# Worked Problems: A Nanobody for a Greasy Pocket Ringed by Acids

How can one small protein surface satisfy two opposite demands? This site combines a patch of aromatic and aliphatic side chains, which favors greasy partners, with a surrounding set of aspartates and a glutamate, which favors positive charge or hydrogen bonding. A binder must bury oil in the middle and keep its polar groups well matched at the rim.

The target is a nuclear transport factor 2 family protein from Acinetobacter; the binder is a nanobody. All structures and outcomes here are computed predictions, and only experiments could confirm them. Residues are numbered sequentially along each chain.

Target sequence: MPKTILNTKLELLQTLWKQKDVQGIFDHLYVDKTEISGQGTTELYTGKNKLINLLKDLVEGSCDVNLRIFKSTELSKQLILTWVNWTVYTDDRNDHFTMKSLFLWQEIDQDWKIIADMYADDAIN

Starting nanobody: QVQLQESGGGLVQAGGSLRLSCAASGSISDLARMGWYRQAPGKQREFVAISLADYTKYAGSVKGRFTISRDNAKNTVYLQMNSLEPEDTAVYYCNVRELFRNYWGQGTQVTVSA

Predicted starting complex, target first:
């Protein structure tokens, strides 16, 4: 069941995020070729060094995150699209905001990795 | 690190106008989400207005009376408040967000007397 395993991957991401384990987040959820962009930047982030630097900035700018799949679409046995809602907690969990991401997941060597992320403010309802 | 300073609050009679300003120290992107929120005593902080690039949005209770604008060269966002009502009485907070970086001002009091 791909949705169940993707929920497990997102739970791992949340755990590593809470631990501020940026290298662990990259190693378990992303690959060198992953492409990330979205609202508030003109950059396309890709490549291990840029992706790790982005993840570090995001982890340092937050205290905790919750990710919930809103909708998944299986494109093939090895490719899944997910609309994911983020809740991002700040200020020792006294404040929060929401975002959405469209993730493209690819199964690589029997593990699921995010290969693309397009993000914007506000959760999907 | 960005610090936000609101100004322009005060006491005004119903039907009057005020203009709030929020100046950001430090570097922020022209693409940052800048906005205003308010909190009345005993209530939760509520959305008032946002400016994001060419997009603006208002809470229904202030639409047509309040106007958000920004001057990116000065890193400043404004809230023009017209036709003020006693129900607009609150502390008004400036908010700036760049991705996960979320900044709040200290707030400025607006009091609208009947």
């Amino acid at each position: 069941m791909p949705k169940t395993i993707l929920n497990t991957k997102l739970e791992l991401l949340q755990t590593l995020w809470k631990q501020k384990d940026v290298q662990g987040i990259f190693d378990h959820l992303y690959v060198d070729k992953t492409e990330i962009s979205g609202q508030g930047t003109t950059e396309l982030y890709t490549g291990k060094n840029k992706l790790i630097n982005l993840l570090k900035d995001l982890v340092e700018g937050s205290c905790d995150v919750n990710l919930r799949i809103f909708k998944s679409t299986e494109l093939s046995k090895q490719l899944i699209l997910t609309w994911v809602n983020w809740t991002v907690y700040t200020d020792d969990r006294n404040d929060h905001f929401t975002m959405k991401s469209l993730f493209l997941w690819q199964e690589i060597d029997q593990d699921w990795k995010i290969i693309a992320d397009m993000y914007a403010d506000d959760a999907i309802n | 690190q960005v610090q936000l300073q609101e100004s322009g609050g005060g006491l005004v009679q119903a039907g009057g106008s005020l203009r709030l300003s929020c100046a950001a120290s430090g570097s922020i992107s022209d693409l940052a989400r800048m906005g205003w929120y308010r909190q009345a005593p005993g209530k939760q902080r509520e959305f008032v207005a946002i400016s994001l690039a060419d997009y603006t949005k208002y809470a229904g209770s202030v639409k047509g009376r309040f106007t958000i604008s920004r001057d990116n060269a000065k890193n400043t966002v404004y809230l023009q408040m017209n036709s003020l009502e006693p129900e607009d009485t609150a502390v008004y907070y400036c908010n700036v967000r760049e991705l996960f970086r979320n900044y709040w001002g200290q707030g400025t009091q607006v009091t609208v007397s009947a």

In the starting model, binder F100 sits among target W17, L58, W86, V88, F97 and M99, with binder L99 beside it on L58, M99 and Y119. Around them, binder R33 and R97 form salt bridges with target D121, R101 pairs with D57, and R45 with D95. Binder L31 and L52 lie over the target loop at Q39, G40 and T41. This design is the first template.

## The CDR3 arginine and its greasy neighbor

***

What happens when the CDR3 arginine R97 becomes isoleucine, R97I?

Prediction: The mutant is predicted to bind far more weakly, so the template stays. In the template, binder R97 lies against target F97 and forms a salt bridge with target D121. The model gives no reliable placement for I97. Isoleucine is greasy enough for F97 but has no charge to offer D121, a likely part of the loss.

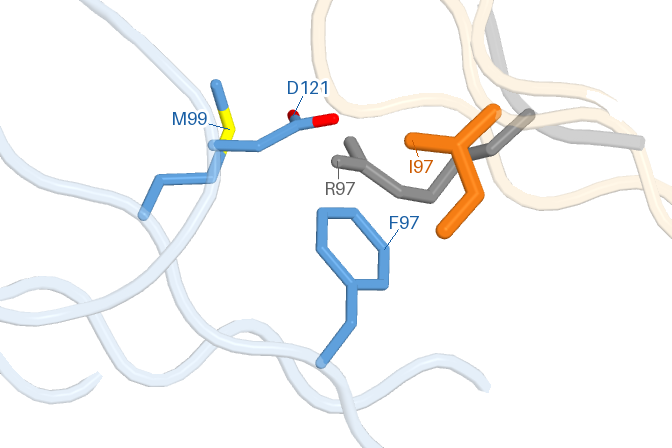
Close-up of R97I with target F97, M99 and D121; the old side chain is gray, the new one orange and the target blue. Only one of the repeated predictions is pictured each time, with dashes for its possible hydrogen bonds; the text follows the consensus of the predictions, so the two can differ.

What if the neighboring CDR3 leucine is made aromatic, L99Y?

Prediction: The mutant scores level with the template, which is kept. Y99 still covers target L58, M99 and Y119 and adds L54, while binder F100 gains S62. Against this, binder R101 loses its salt bridge with target D57. The gains and the loss may roughly cancel.

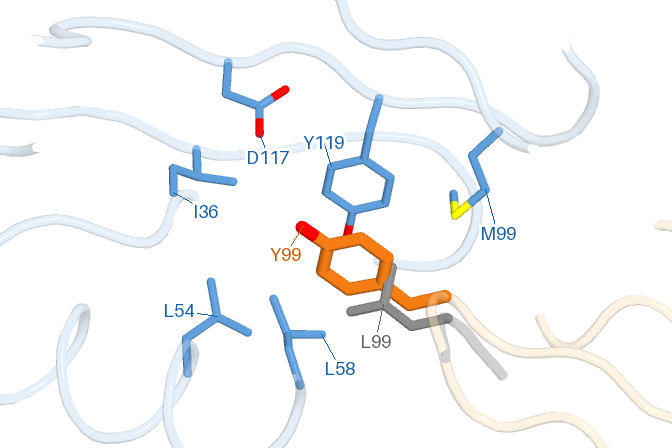
Close-up of L99Y with target L54, L58, M99 and Y119.

Now take two mutations together, R33N in CDR1 and L99F in CDR3. How does the pair fare?

Prediction: It is far inferior by the score, and the template is unchanged. Binder R33 had a salt bridge with target D121, and L99 packed on L58, M99 and Y119. Neither new side chain is placed reliably. Asparagine is neutral, so losing the charge opposite D121 may contribute, but the pair cannot show which mutation matters more.

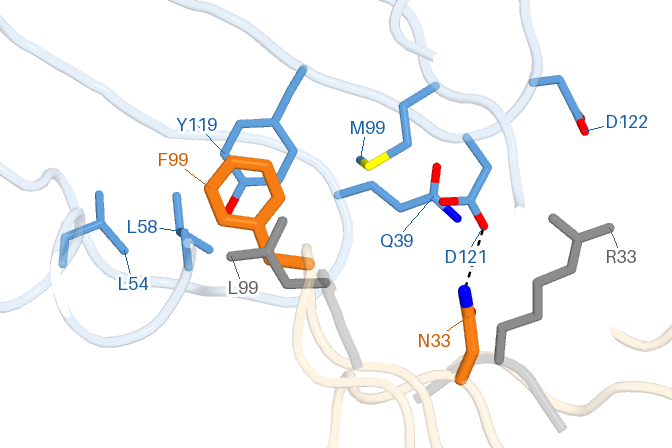
Close-up of R33N and L99F with target L58, M99, Y119 and D121.

## The CDR2 edge

What does a polar side chain do in CDR2, in L52Q?

Prediction: The mutant is predicted to bind more tightly and becomes the template. Binder L52 rested on target Q39; Q52 hydrogen-bonds to it instead. A polar amide probably suits this polar neighbor better than leucine does. Elsewhere, binder K57 gains a salt bridge with target D122 and F100 touches S62, so the benefit may not come from Q52 alone.

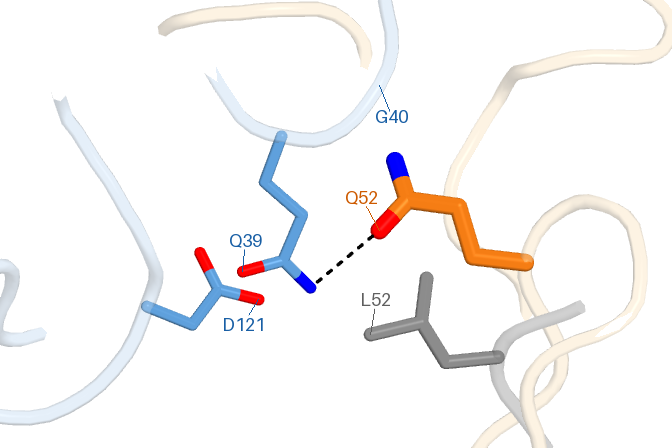
Close-up of L52Q with target Q39, G40 and D121.

With Q52 in place, what does leucine do at the CDR3 arginine, R97L?

Prediction: This mutant scores far below the template, which stays. The arginine's contact with target F97 and its salt bridge with D121 have no dependable replacement in the model. Like isoleucine, leucine is uncharged, so the unmet charge of D121 is a plausible contributor.

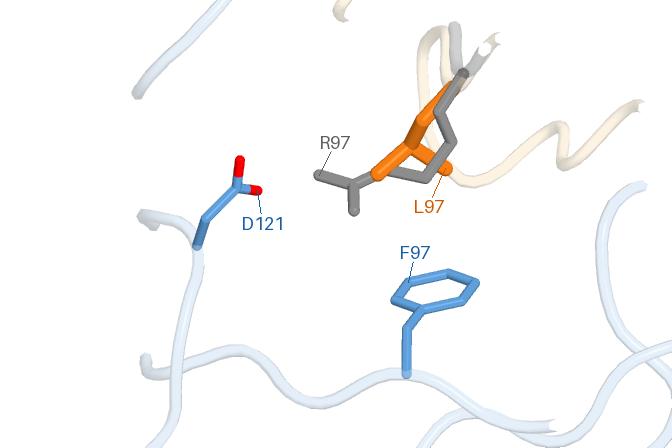
Close-up of R97L with target F97 and D121.

## The CDR1 and CDR3 flanks

Two mutations arrive together, L31D in CDR1 and N102Q in CDR3. What is their joint effect?

Prediction: The double mutant is superior by the score and becomes the template, carrying L52Q with it. D31 makes only slight contact with target G40 and T41, where L31 had packed. N102 had been marginal near target T90, D95 and F97; Q102 packs on T90 and hydrogen-bonds to D95. The longer amide may help through that bond, but the two mutations are not separated. Binder Q52 also gains G40, and R101 gains E60.

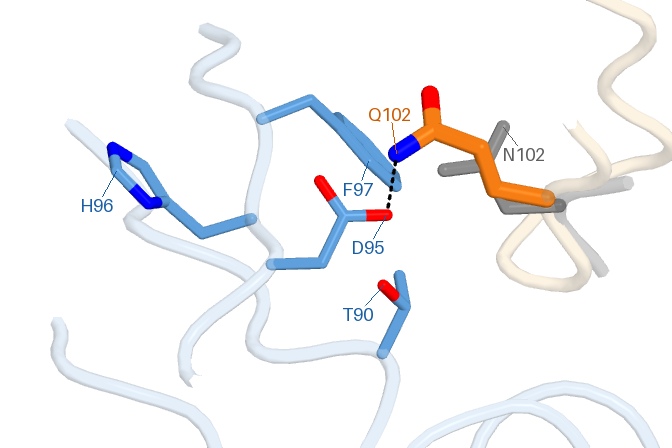
Close-up of N102Q with target T90, D95, H96 and F97.

Can a reshaped CDR2 accommodate leucine in CDR3, as in I50L+R97L?

Prediction: The pair is predicted to bind far more weakly, leaving the template in place. Binder I50 had only light contact with target Q39 and D121, whereas R97 had both F97 and the D121 salt bridge. Neither replacement has a trustworthy position. Losing the arginine's charge may matter, though the pair does not isolate it.

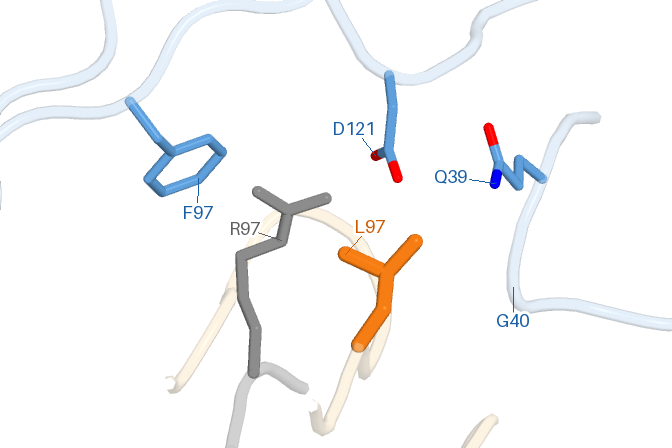
Close-up of R97L with target Q39, G40, F97 and D121.

What if CDR2 loses an aromatic ring and CDR3 trades an arginine for histidine, Y55S+R101H?

Prediction: The mutant is far inferior by the score, and the template holds. Binder Y55 packed on target Q39, but S55 keeps no steady contact. H101 stays against E60 and G61 and hydrogen-bonds to D57, including its backbone, yet the salt bridges of R101 with D57 and E60 are gone. The smaller serine and the weaker positive charge of histidine could each contribute; their shares are unknown.

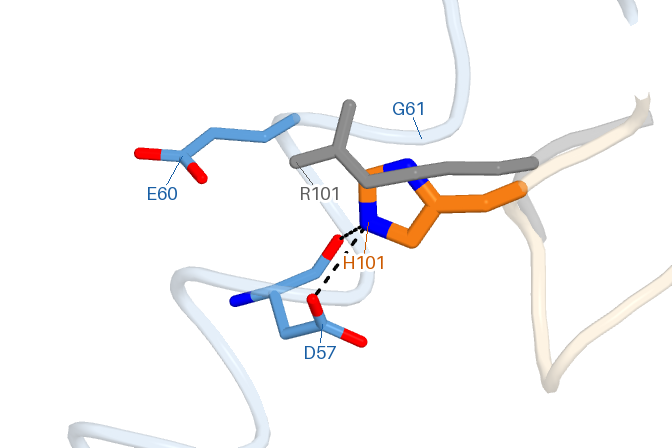
Close-up of R101H with target D57, E60 and G61.

## Inside CDR3

What remains if the side chain at position 97 is removed altogether, R97G?

Prediction: The mutant scores far below the template, which is retained. Glycine has no side chain to cover target F97 or to pair with D121, a simple candidate explanation. The model offers no dependable pose from which to read new contacts.

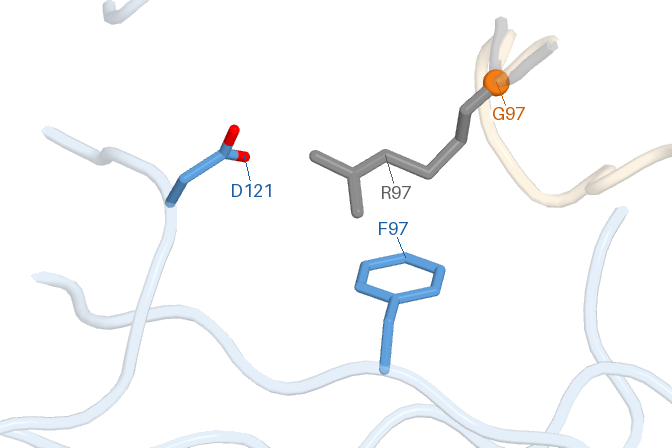
Close-up of R97G, laid onto the earlier design's pose, with target F97 and D121.

Does isoleucine behave differently now that D31, Q52 and Q102 are present, in R97I?

Prediction: No; it is again predicted to bind far more weakly, and the template does not change. The arginine's contacts with target F97 and D121 are once more lost without a reliable substitute. The missing positive charge remains a reasonable partial explanation.

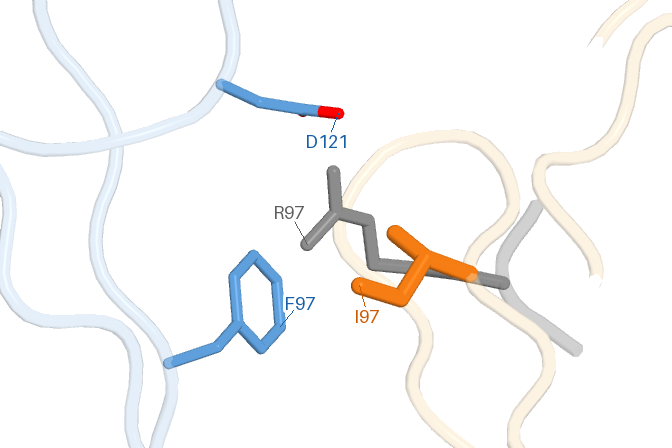
Close-up of R97I with target F97 and D121.

What does an acid do in place of the CDR3 leucine, L99D?

Prediction: The mutant is inferior by the score, and the template stays. Binder L99 packed on target L58; D99 instead brings a negative charge close to target D57. Binder R101 also loses its salt bridges with D57 and E60 and its packing on E60. Repulsion between like charges is a likely factor.

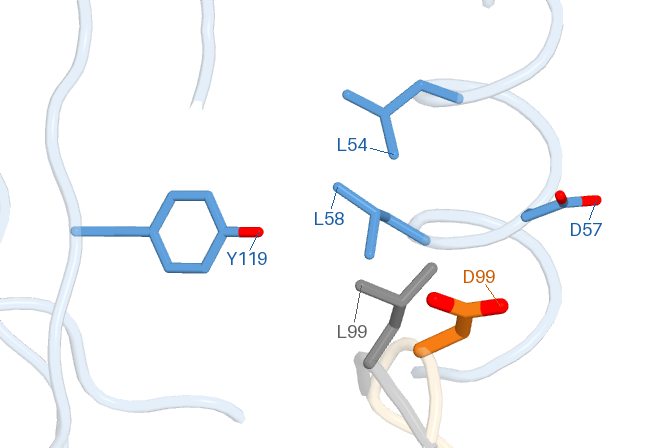
Close-up of L99D with target L54, D57, L58 and Y119.

And leucine alone at the arginine position on this template, R97L?

Prediction: It scores far below the template, which is kept. This time no second mutation clouds the comparison. Contact with target F97 and the salt bridge with D121 are not recovered in any reliable pose, and an uncharged side chain cannot restore the latter.

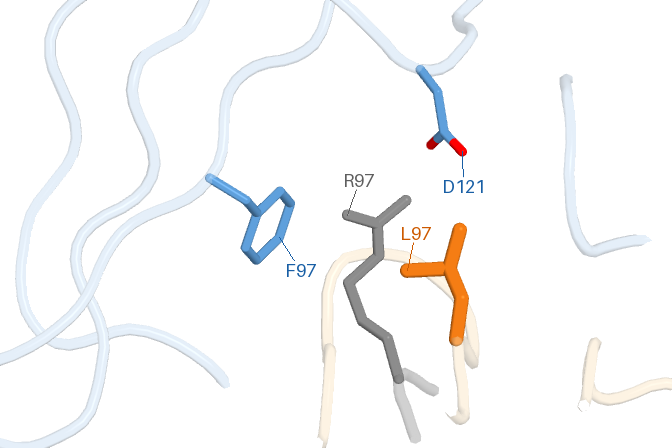
Close-up of R97L with target F97 and D121.

How much can a change of branching matter, in A53N in CDR2 with L99I in CDR3?

Prediction: The pair is predicted to bind far more weakly, so the template remains. N53, like A53, only grazes target G40. I99 keeps L58 and even adds Y119, while binder Q102 gains F97 and F100 loses S62. These modest shifts do not explain so large a drop, and the pair leaves its source open.

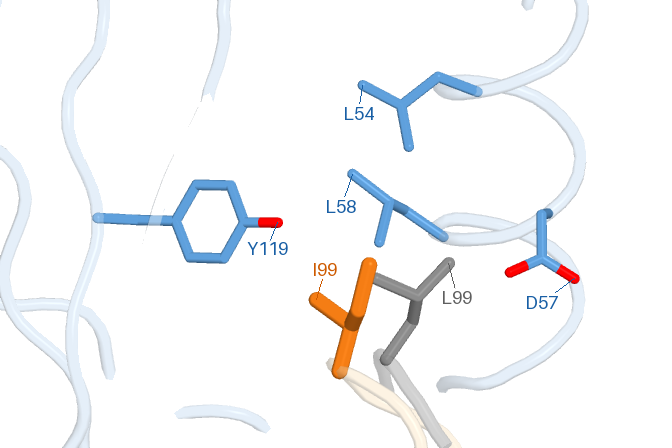
Close-up of L99I with target L54, D57, L58 and Y119.

What if the central greasy pair becomes smaller and more polar, L99N+F100V?

Prediction: The mutant is far inferior by the score, and the template is unchanged. Binder F100 had filled the pocket formed by target W17, L58, W86, V88, F97 and M99, also touching S62, while L99 covered L58. Neither replacement is placed with confidence. Valine is smaller and not aromatic, and asparagine is polar, so poorer filling of the pocket is plausible; the blame cannot be divided.

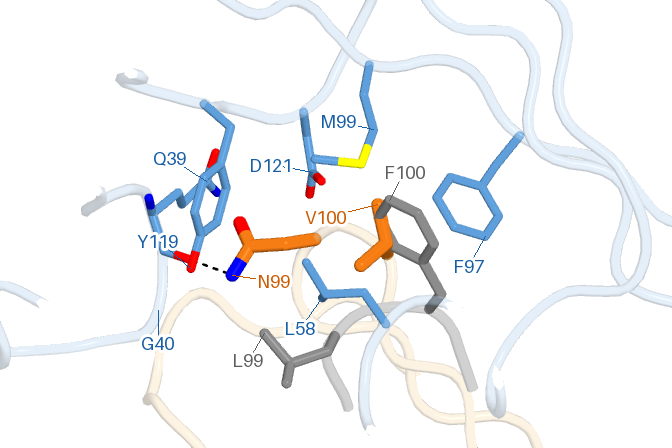
Close-up of L99N and F100V with target L58, F97, M99 and Y119.

Is positive charge enough at position 97, in R97K?

Prediction: The mutant scores far below the template, which stays. Yet K97 still packs on target F97 and keeps the salt bridge with D121. The listed contacts therefore do not explain the drop. They do suggest that charge alone is not sufficient here.

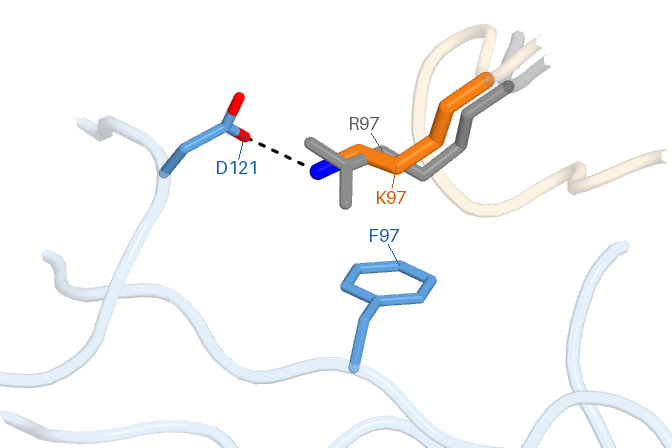
Close-up of R97K with target F97 and D121.

## The polar rim: CDR2 and CDR1

What happens when the CDR2 glutamine gains a charge, Q52K?

Prediction: The mutant is predicted to bind far more weakly, and the template holds. Binder Q52 hydrogen-bonds to target Q39 and packs on G40; K52 has no dependable placement. A charged lysine may suit these neutral neighbors less well than a neutral amide.

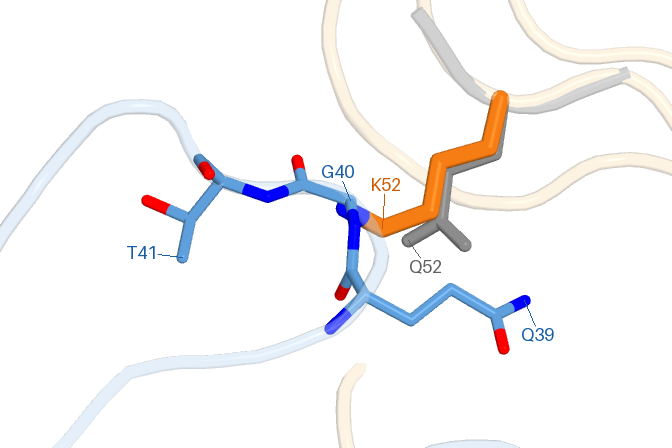
Close-up of Q52K, laid onto the earlier design's pose, with target Q39, G40 and T41.

Finally, can lysine stand in for the CDR1 arginine, R33K?

Prediction: The mutant is inferior by the score, so the template is kept. K33 retains the salt bridge with target D121 but loses the packing that R33 also made there. That smaller contact may account for some of the loss, even with the charge preserved.

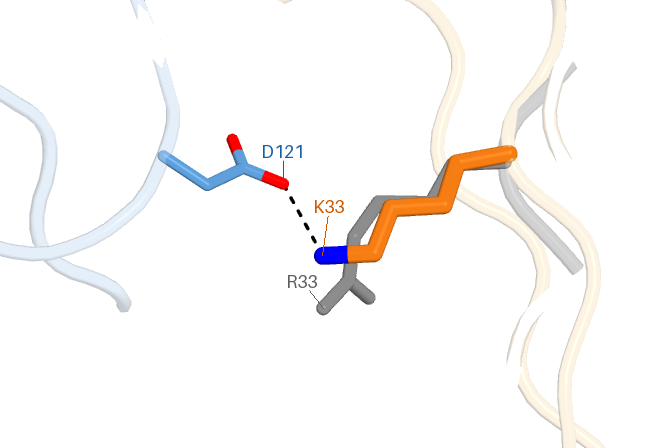
Close-up of R33K with target D121.

## The best design

The overall best is the template carrying L31D+L52Q+N102Q. It is predicted to bind far more tightly than the starting nanobody, although its modelled interface is only moderately confident.

Best nanobody: QVQLQESGGGLVQAGGSLRLSCAASGSISDDARMGWYRQAPGKQREFVAISQADYTKYAGSVKGRFTISRDNAKNTVYLQMNSLEPEDTAVYYCNVRELFRQYWGQGTQVTVSA

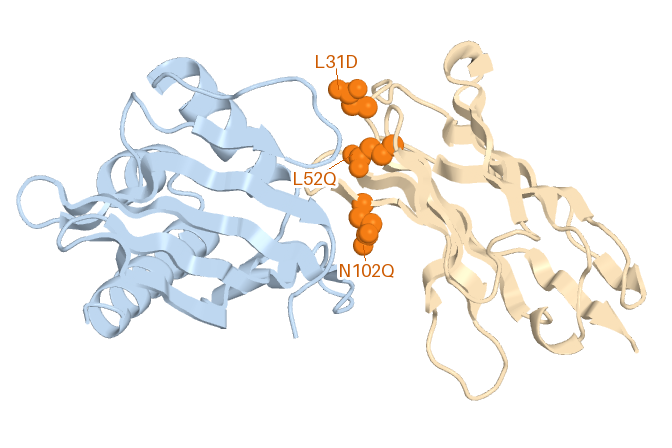
The whole complex, target pale blue and binder pale orange, with side chains that differ from the start as orange spheres.

## What this target wants from a binder

The predictions favor a greasy CDR3 center. Binder F100 fills the pocket around target W17, L58, W86, V88, F97 and M99, and a large aromatic looks suitable, though F100 was changed only alongside L99. At position 99, leucine serves well on target L58 and tyrosine scores about the same. Aspartate is worse, while phenylalanine, isoleucine and asparagine were seen only in losing pairs.

They also favor arginine at 97, between target F97 and D121: isoleucine, leucine, glycine and lysine all score far lower. Arginine is likewise preferred at 33, where lysine is worse despite keeping its charge. R101 appears useful beside target D57 and E60, but histidine there was tested only together with Y55S.

At the rim, a neutral amide is favored at 52 to meet target Q39, over both leucine and lysine. Q102 offers a hydrogen bond to target D95, and D31 is tolerated near G40 and T41, but their gain is shared. Binder R45 and W104 also meet D95, and K57 meets D122; none of these three was varied, so keeping them is the cautious choice.

What to avoid, on these predictions, is an uncharged side chain at 97, a negative charge near target D57, and the assumption that lysine can replace arginine just because the salt bridge survives.